Engineer: What surface does this antibody Fv cover on the exodeoxyribonuclease 7 small subunit from Actinomycetota?

The target is: MSEESLSYEQARAELVAVVEKLEAGGATLEESLGLWERGEKLADTCQAWLDGARERLEKARAAEA

The starting design is: VH: EVQLLESGGGLVQPGGSLRLSCAASGFTFSTNTMSWVRQAPGKGLEWVSSILGRNGDTYYADSVKGRFTISRDNSKNTLYLQMNSLRAEDTAVYYCARFPLFPILDPSGGIVWGQGTTVTVSS VL: QAVLTQPASLSASPGASASLTCTLRSGISVSSRYIYWYQQKPGSPPQYLLRYSSDSSLQQGSGVPSRFSGSKDASANAGILLISGLQSEDEADYYCMISSFISMVFGGGTKLTVL

Co-folded model of the target and the binder:
Amino acid sequence: MSEESLSYEQARAELVAVVEKLEAGGATLEESLGLWERGEKLADTCQAWLDGARERLEKARAAEA
Amino acid sequence: EVQLLESGGGLVQPGGSLRLSCAASGFTFSTNTMSWVRQAPGKGLEWVSSILGRNGDTYYADSVKGRFTISRDNSKNTLYLQMNSLRAEDTAVYYCARFPLFPILDPSGGIVWGQGTTVTVSS
Amino acid sequence: QAVLTQPASLSASPGASASLTCTLRSGISVSSRYIYWYQQKPGSPPQYLLRYSSDSSLQQGSGVPSRFSGSKDASANAGILLISGLQSEDEADYYCMISSFISMVFGGGTKLTVL
Repeated sequence: MSEESLSYEQARAELVAVVEKLEAGGATLEESLGLWERGEKLADTCQAWLDGARERLEKARAAEA
Repeated sequence: EVQLLESGGGLVQPGGSLRLSCAASGFTFSTNTMSWVRQAPGKGLEWVSSILGRNGDTYYADSVKGRFTISRDNSKNTLYLQMNSLRAEDTAVYYCARFPLFPILDPSGGIVWGQGTTVTVSS
Repeated sequence: QAVLTQPASLSASPGASASLTCTLRSGISVSSRYIYWYQQKPGSPPQYLLRYSSDSSLQQGSGVPSRFSGSKDASANAGILLISGLQSEDEADYYCMISSFISMVFGGGTKLTVL
């Protein structure tokens, strides 16, 4: 259960690494597609964190009212 | 602000050649995938070619393979499209587009387009 | 077989909602894809509207009104652009797109008429 979720910083760093691997060249088509698929999942994770942060900010503004 | 400015379009006869340029600013050009997308009069968008940022690998639509060559000059922040053996069906507005592999990594939030440059292939 | 299929036209009334579909070819699942949406008005380059992968993975382009949103219909293998509260300025051509690191593929476009 140590793999439940990545922090935003961890997911973003891993996504940067995926981009670097794709751009380095030398991977087979199958390897590149796997990296692309992992990148899509990491992008979703990053977006979920950003959406959650936006929701928390909106709640903070409402509480000040 | 990200800006893309295409140039080099014009009128050319079938079988002729033309080189398009796209001047880029407002982002780290060398690490971004760049693309050409075209639109024939009254038609939809058609991807033409892409070039990756770091390794420079190039990809082409079947309709232009062997005739068009995409390239970049990272020292000038400029993207090029060399078009040879032009045909009437290559007549279109050609757009330069910045294409990050994963837009979530890009603070500007997505693909950016230039204003386009018109290529007309006619006798 | 086209990779992305969009209806050529769609009409809707001001104030109503429109759902613009983008159907992926068999063999390409909508569930694993970012679907990008672009708006194009006559004489102008396309403008990025949003990308959608899931409700927790939607990003609107800068300056795009919140009435533009996305969804997917897994049973139809389609991405959907949702426009609520239609305004006359929403009359435009709309393109969907999917991309991979090796290519970009556009749909044929849908002309939305607001009348």

Analyst: It covers a mostly helical face that mixes hydrophobic and charged side chains. Every structure and outcome here is a computed prediction, with nothing measured in a lab. HC and LC mark the binder's heavy and light chains, each numbered sequentially.

Engineer: What does LC Ser56Leu do in CDR-L2?

Analyst: The serine only grazes target Gln47, Ala48 and Asp51. Predicted binding is about the same, so the starting design remains the current lead. Leucine rests against Asp51, while LC Tyr34 stops packing against target Glu40. A greasy side chain probably gains little beside a carboxylate.

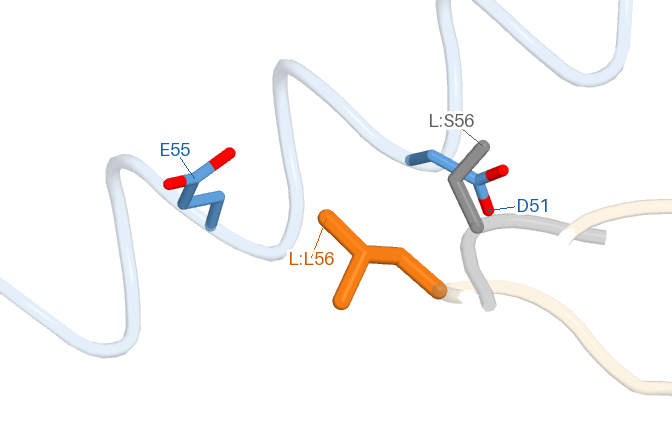
LC Ser56Leu, with the old side chain in gray overlaid on the new pose, the new one in orange, and target Asp51 and Glu55 in blue. Only one of the repeated predictions is pictured each time, with dashes for its possible hydrogen bonds; the description keeps to bonds found in a majority of the models.

Engineer: And LC Ser99Arg, in CDR-L3?

Analyst: This serine is at the edge of contact with target Trp36. The change is predicted to strengthen binding and is kept. Arginine lies against the tryptophan, so its longer reach probably helps cover the ring.

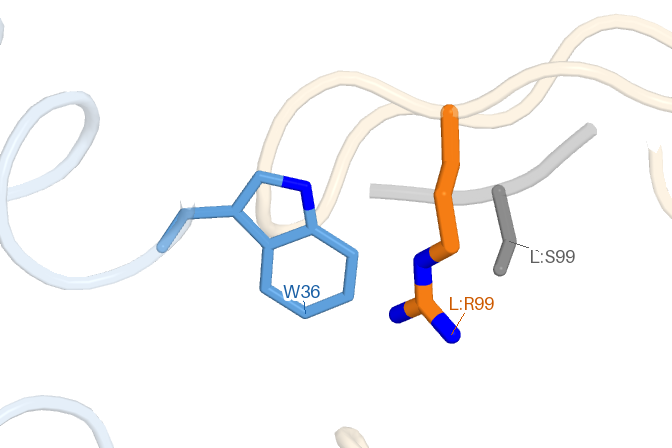
LC Ser99Arg beside target Trp36.

Engineer: What about HC Leu101Val, in CDR-H3?

Analyst: The leucine sits against target Leu22, Glu23 and Trp36. Predicted affinity is far lower, so leucine stays. The variant has no reliable pose from which to read contacts, but the shorter, beta-branched valine may fail to span that patch.

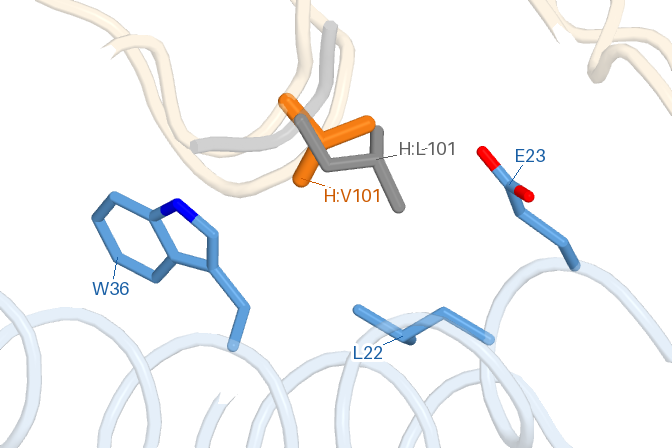
HC Leu101Val with target Leu22, Glu23 and Trp36.

Engineer: How does HC Leu101Asp fare?

Analyst: It replaces the same leucine, with the same neighbors. This variant is expected to be a much weaker binder than the current lead and is dropped. Its placement is uncertain, though a carboxylate would plausibly be costly to bury against target Leu22 and Trp36, next to acidic Glu23.

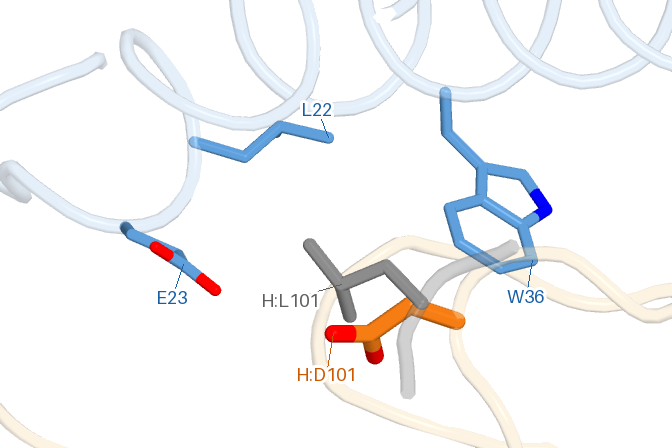
HC Leu101Asp with target Leu22, Glu23 and Trp36.

Engineer: What happens with HC Thr31Arg/Leu105Met?

Analyst: Thr31 in CDR-H1 brushes target Glu23, and Leu105 in CDR-H3 lies against target Arg12, Leu15 and Val16. Predicted binding is weaker, and neither change is kept. Arg31 finds no stable partner. Met105 touches Leu15, Val16 and Val19, with a backbone hydrogen bond to Arg12, and HC Asn55 gains a bond to the target's Leu22 backbone. These contacts don't explain the loss, and neither change can be singled out.

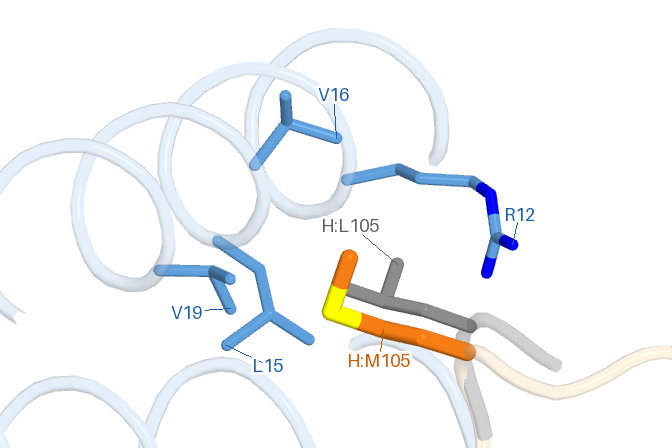
HC Leu105Met among target Arg12, Leu15, Val16 and Val19.

Engineer: And LC Ser57Lys, in CDR-L2?

Analyst: The serine hydrogen-bonds to target Asp44. Predicted affinity is higher, making this the current lead. Lysine lies against Asp44 and forms a salt bridge with it, a charge pairing that likely accounts for the gain. HC Asn55 also picks up a hydrogen bond to the backbone of target Leu22.

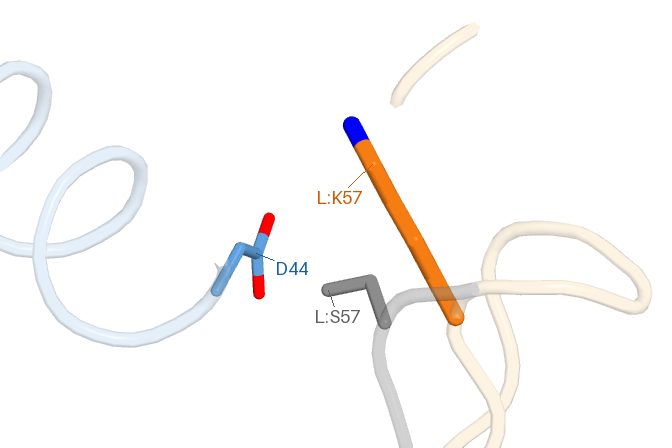
LC Ser57Lys beside target Asp44.

Engineer: What does HC Phe102Leu do in CDR-H3?

Analyst: The ring nestles among target Leu15, Val18, Val19, Trp36, Gly39 and Glu40. The change is predicted to weaken binding greatly, so phenylalanine stays. No dependable pose emerges. Leucine is still hydrophobic, which suggests that this pocket needs the ring's size or flat shape as well.

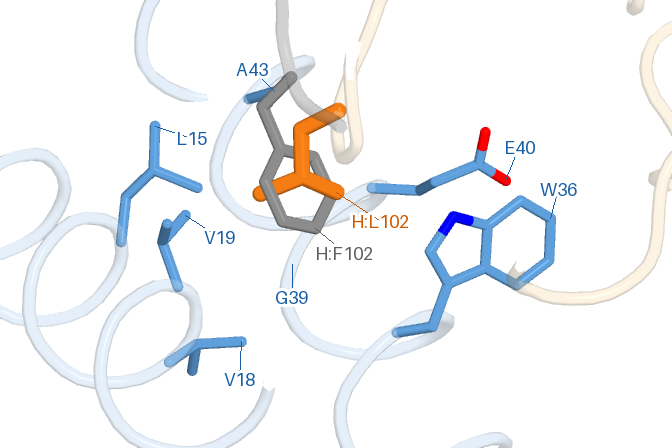
HC Phe102Leu with surrounding target residues, including Leu15, Val19, Trp36 and Glu40.

Engineer: How about LC Tyr34Lys, in CDR-L1?

Analyst: The tyrosine touches target Asp44 and hydrogen-bonds to it. Predicted affinity is essentially unchanged, and tyrosine is retained. Lysine forms salt bridges with target Glu40 and Asp44, and LC Gln59 gains a hydrogen bond to target Gln47. However, HC Gly53, Arg54 and Asn55 lose their backbone hydrogen bonds to target Glu23, so gains and losses may cancel.

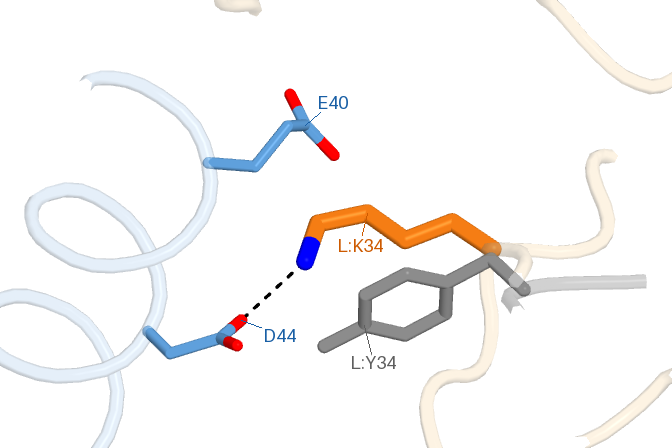
LC Tyr34Lys with target Glu40 and Asp44.

Engineer: What about HC Leu101Asn/LC Arg99Thr?

Analyst: In the current lead, the leucine only skims target Leu22, Glu23, Trp36 and Glu40, while the arginine rests on Trp36. Predicted binding is far weaker, and the pair is discarded. The variant cannot be placed with confidence. Two small polar residues may leave Trp36 poorly covered, but their effects cannot be separated.

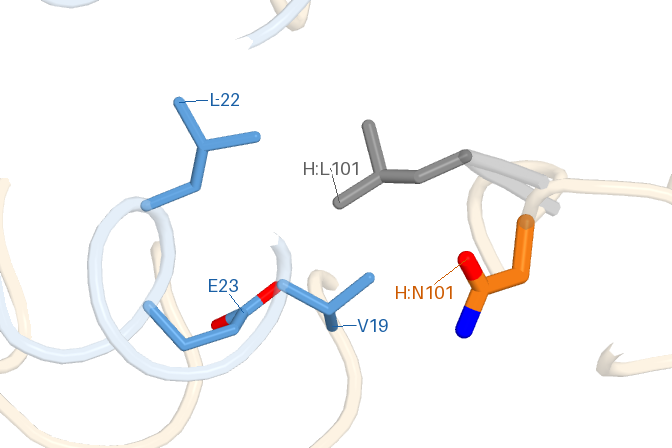
HC Leu101Asn with target Val19, Leu22 and Glu23.

Engineer: And LC Lys57Ser/Ser103Asp?

Analyst: Lys57 makes the salt bridge to target Asp44, while Ser103 in CDR-L3 has no consistent target contact. This variant is expected to be a weaker binder and is set aside. Ser57 returns to a hydrogen bond with Asp44, and Asp103 finds no partner. Among other shifts, HC Gly53 and Arg54 lose backbone bonds to target Glu23. Losing the salt bridge is the likely cause, given the earlier single change at LC 57, though Asp103 may contribute.

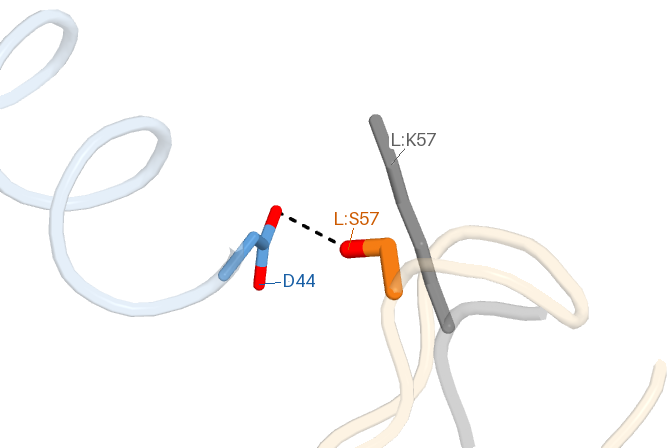
LC Lys57Ser beside target Asp44.

Engineer: What does HC Thr31Ser do?

Analyst: The threonine makes only glancing contact with target Glu23. Predicted binding holds about level, so the current lead stands. Serine has no lasting contact, suggesting that the missing methyl group contributes little.

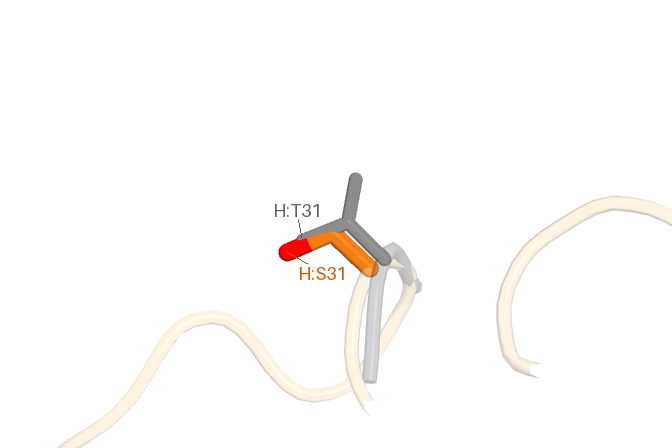
HC Thr31Ser, with no target residue near enough to draw.

Engineer: How does HC Thr31Ser/Leu101Trp fare?

Analyst: Thr31 brushes target Glu23, and Leu101 sits loosely by target Leu22, Glu23, Trp36 and Glu40. Predicted binding is stronger, and both changes carry forward. Trp101 presses against Val19, Leu22, Glu23 and Trp36 and hydrogen-bonds to Glu23, which Ser31 still only grazes. HC Thr33 gains hydrogen bonds to Glu23 too, and HC Arg54 now meets it backbone to backbone. Since Thr31Ser alone makes little difference, tryptophan probably supplies the gain, filling the patch while offering a polar ring NH.

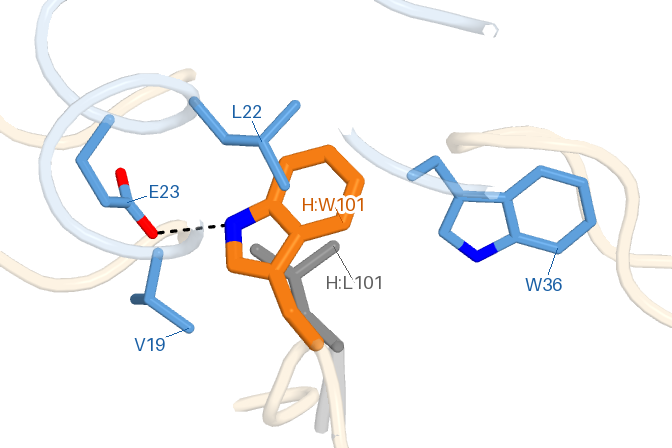
HC Leu101Trp with target Val19, Leu22, Glu23 and Trp36.

Engineer: And HC Trp101Pro?

Analyst: That replaces the ring spanning target Val19, Leu22, Glu23 and Trp36. Predicted affinity is much lower, so tryptophan stays. Proline reaches only Val19 and Trp36. LC Phe101 now touches Leu22 and Glu23, but CDR-H2 loses contacts with target Glu23, Gly25 and Gly26. Proline is probably too small, cannot donate the hydrogen bond, and may distort the loop.

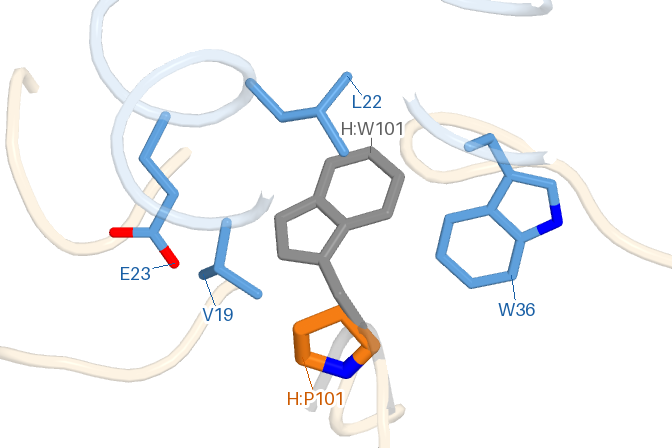
HC Trp101Pro with target Val19, Leu22, Glu23 and Trp36.

Engineer: What happens with LC Tyr34Asp/Arg99Leu?

Analyst: Tyr34 touches and hydrogen-bonds to target Asp44, while Arg99 now only skims target Trp36. The pair is predicted to weaken binding and is not kept. Neither new residue holds a target contact, and LC Arg51 loses its salt bridge to target Glu40. Aspartate may be repelled by this acidic patch, but the leucine could also be responsible.

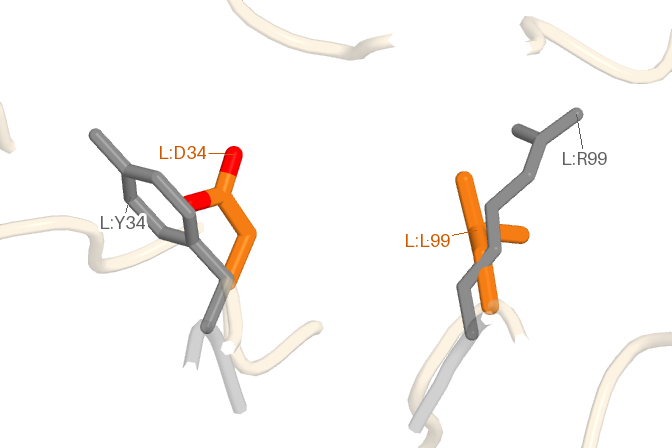
LC Tyr34Asp/Arg99Leu, with the old binder overlaid on the new pose and no target residue near enough to draw.

Engineer: What about HC Arg54Lys, in CDR-H2?

Analyst: The arginine's backbone hydrogen-bonds to the backbone of target Glu23. Predicted affinity is about the same, and arginine stays. Lysine preserves both that bond and the positive charge, which probably explains the tolerance.

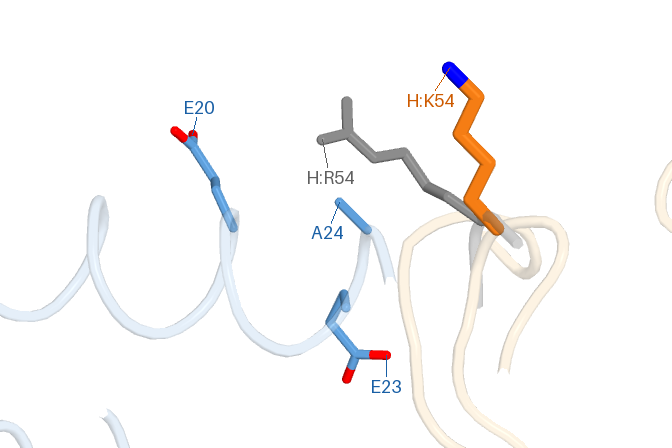
HC Arg54Lys near target Glu20, Glu23 and Ala24.

Engineer: Which design comes out best overall?

Analyst: The one carrying HC Thr31Ser/Leu101Trp and LC Ser57Lys/Ser99Arg. Its predicted binding is far stronger than the starting design's, and its interface is modelled with confidence.

Its sequence is: VH: EVQLLESGGGLVQPGGSLRLSCAASGFTFSSNTMSWVRQAPGKGLEWVSSILGRNGDTYYADSVKGRFTISRDNSKNTLYLQMNSLRAEDTAVYYCARFPWFPILDPSGGIVWGQGTTVTVSS VL: QAVLTQPASLSASPGASASLTCTLRSGISVSSRYIYWYQQKPGSPPQYLLRYSSDSKLQQGSGVPSRFSGSKDASANAGILLISGLQSEDEADYYCMIRSFISMVFGGGTKLTVL

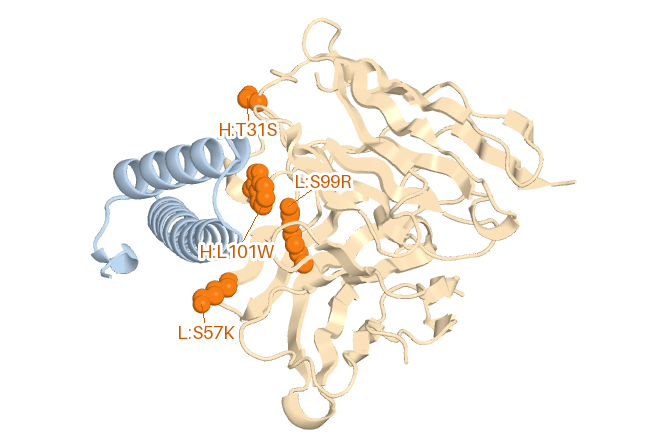
The final complex, with the target in pale blue, the binder in pale orange, and side chains that differ from the start as orange spheres.

Engineer: So what does this target want from a binder?

Analyst: The predictions favor large aromatics in CDR-H3: tryptophan at HC 101 across target Val19, Leu22, Glu23 and Trp36, and phenylalanine at HC 102 in the adjoining pocket. HC Ile104 and Leu105 extend that hydrophobic contact, while CDR-H1 and CDR-H2 hydrogen-bond to target Glu23, though no variant isolates what those contacts are worth.

On the light chain, they favor lysine at LC 57, opposite target Asp44, and arginine over serine at LC 99, near target Trp36. Extra salt bridges need not help, as lysine at LC 34 shows, and conservative changes at HC 31 and HC 54 matter little.

Above all, the predictions argue against small side chains or proline at HC 101 and against trading the HC 102 ring for leucine. More tentatively, they disfavor adding negative charge near target Glu40 and Asp44.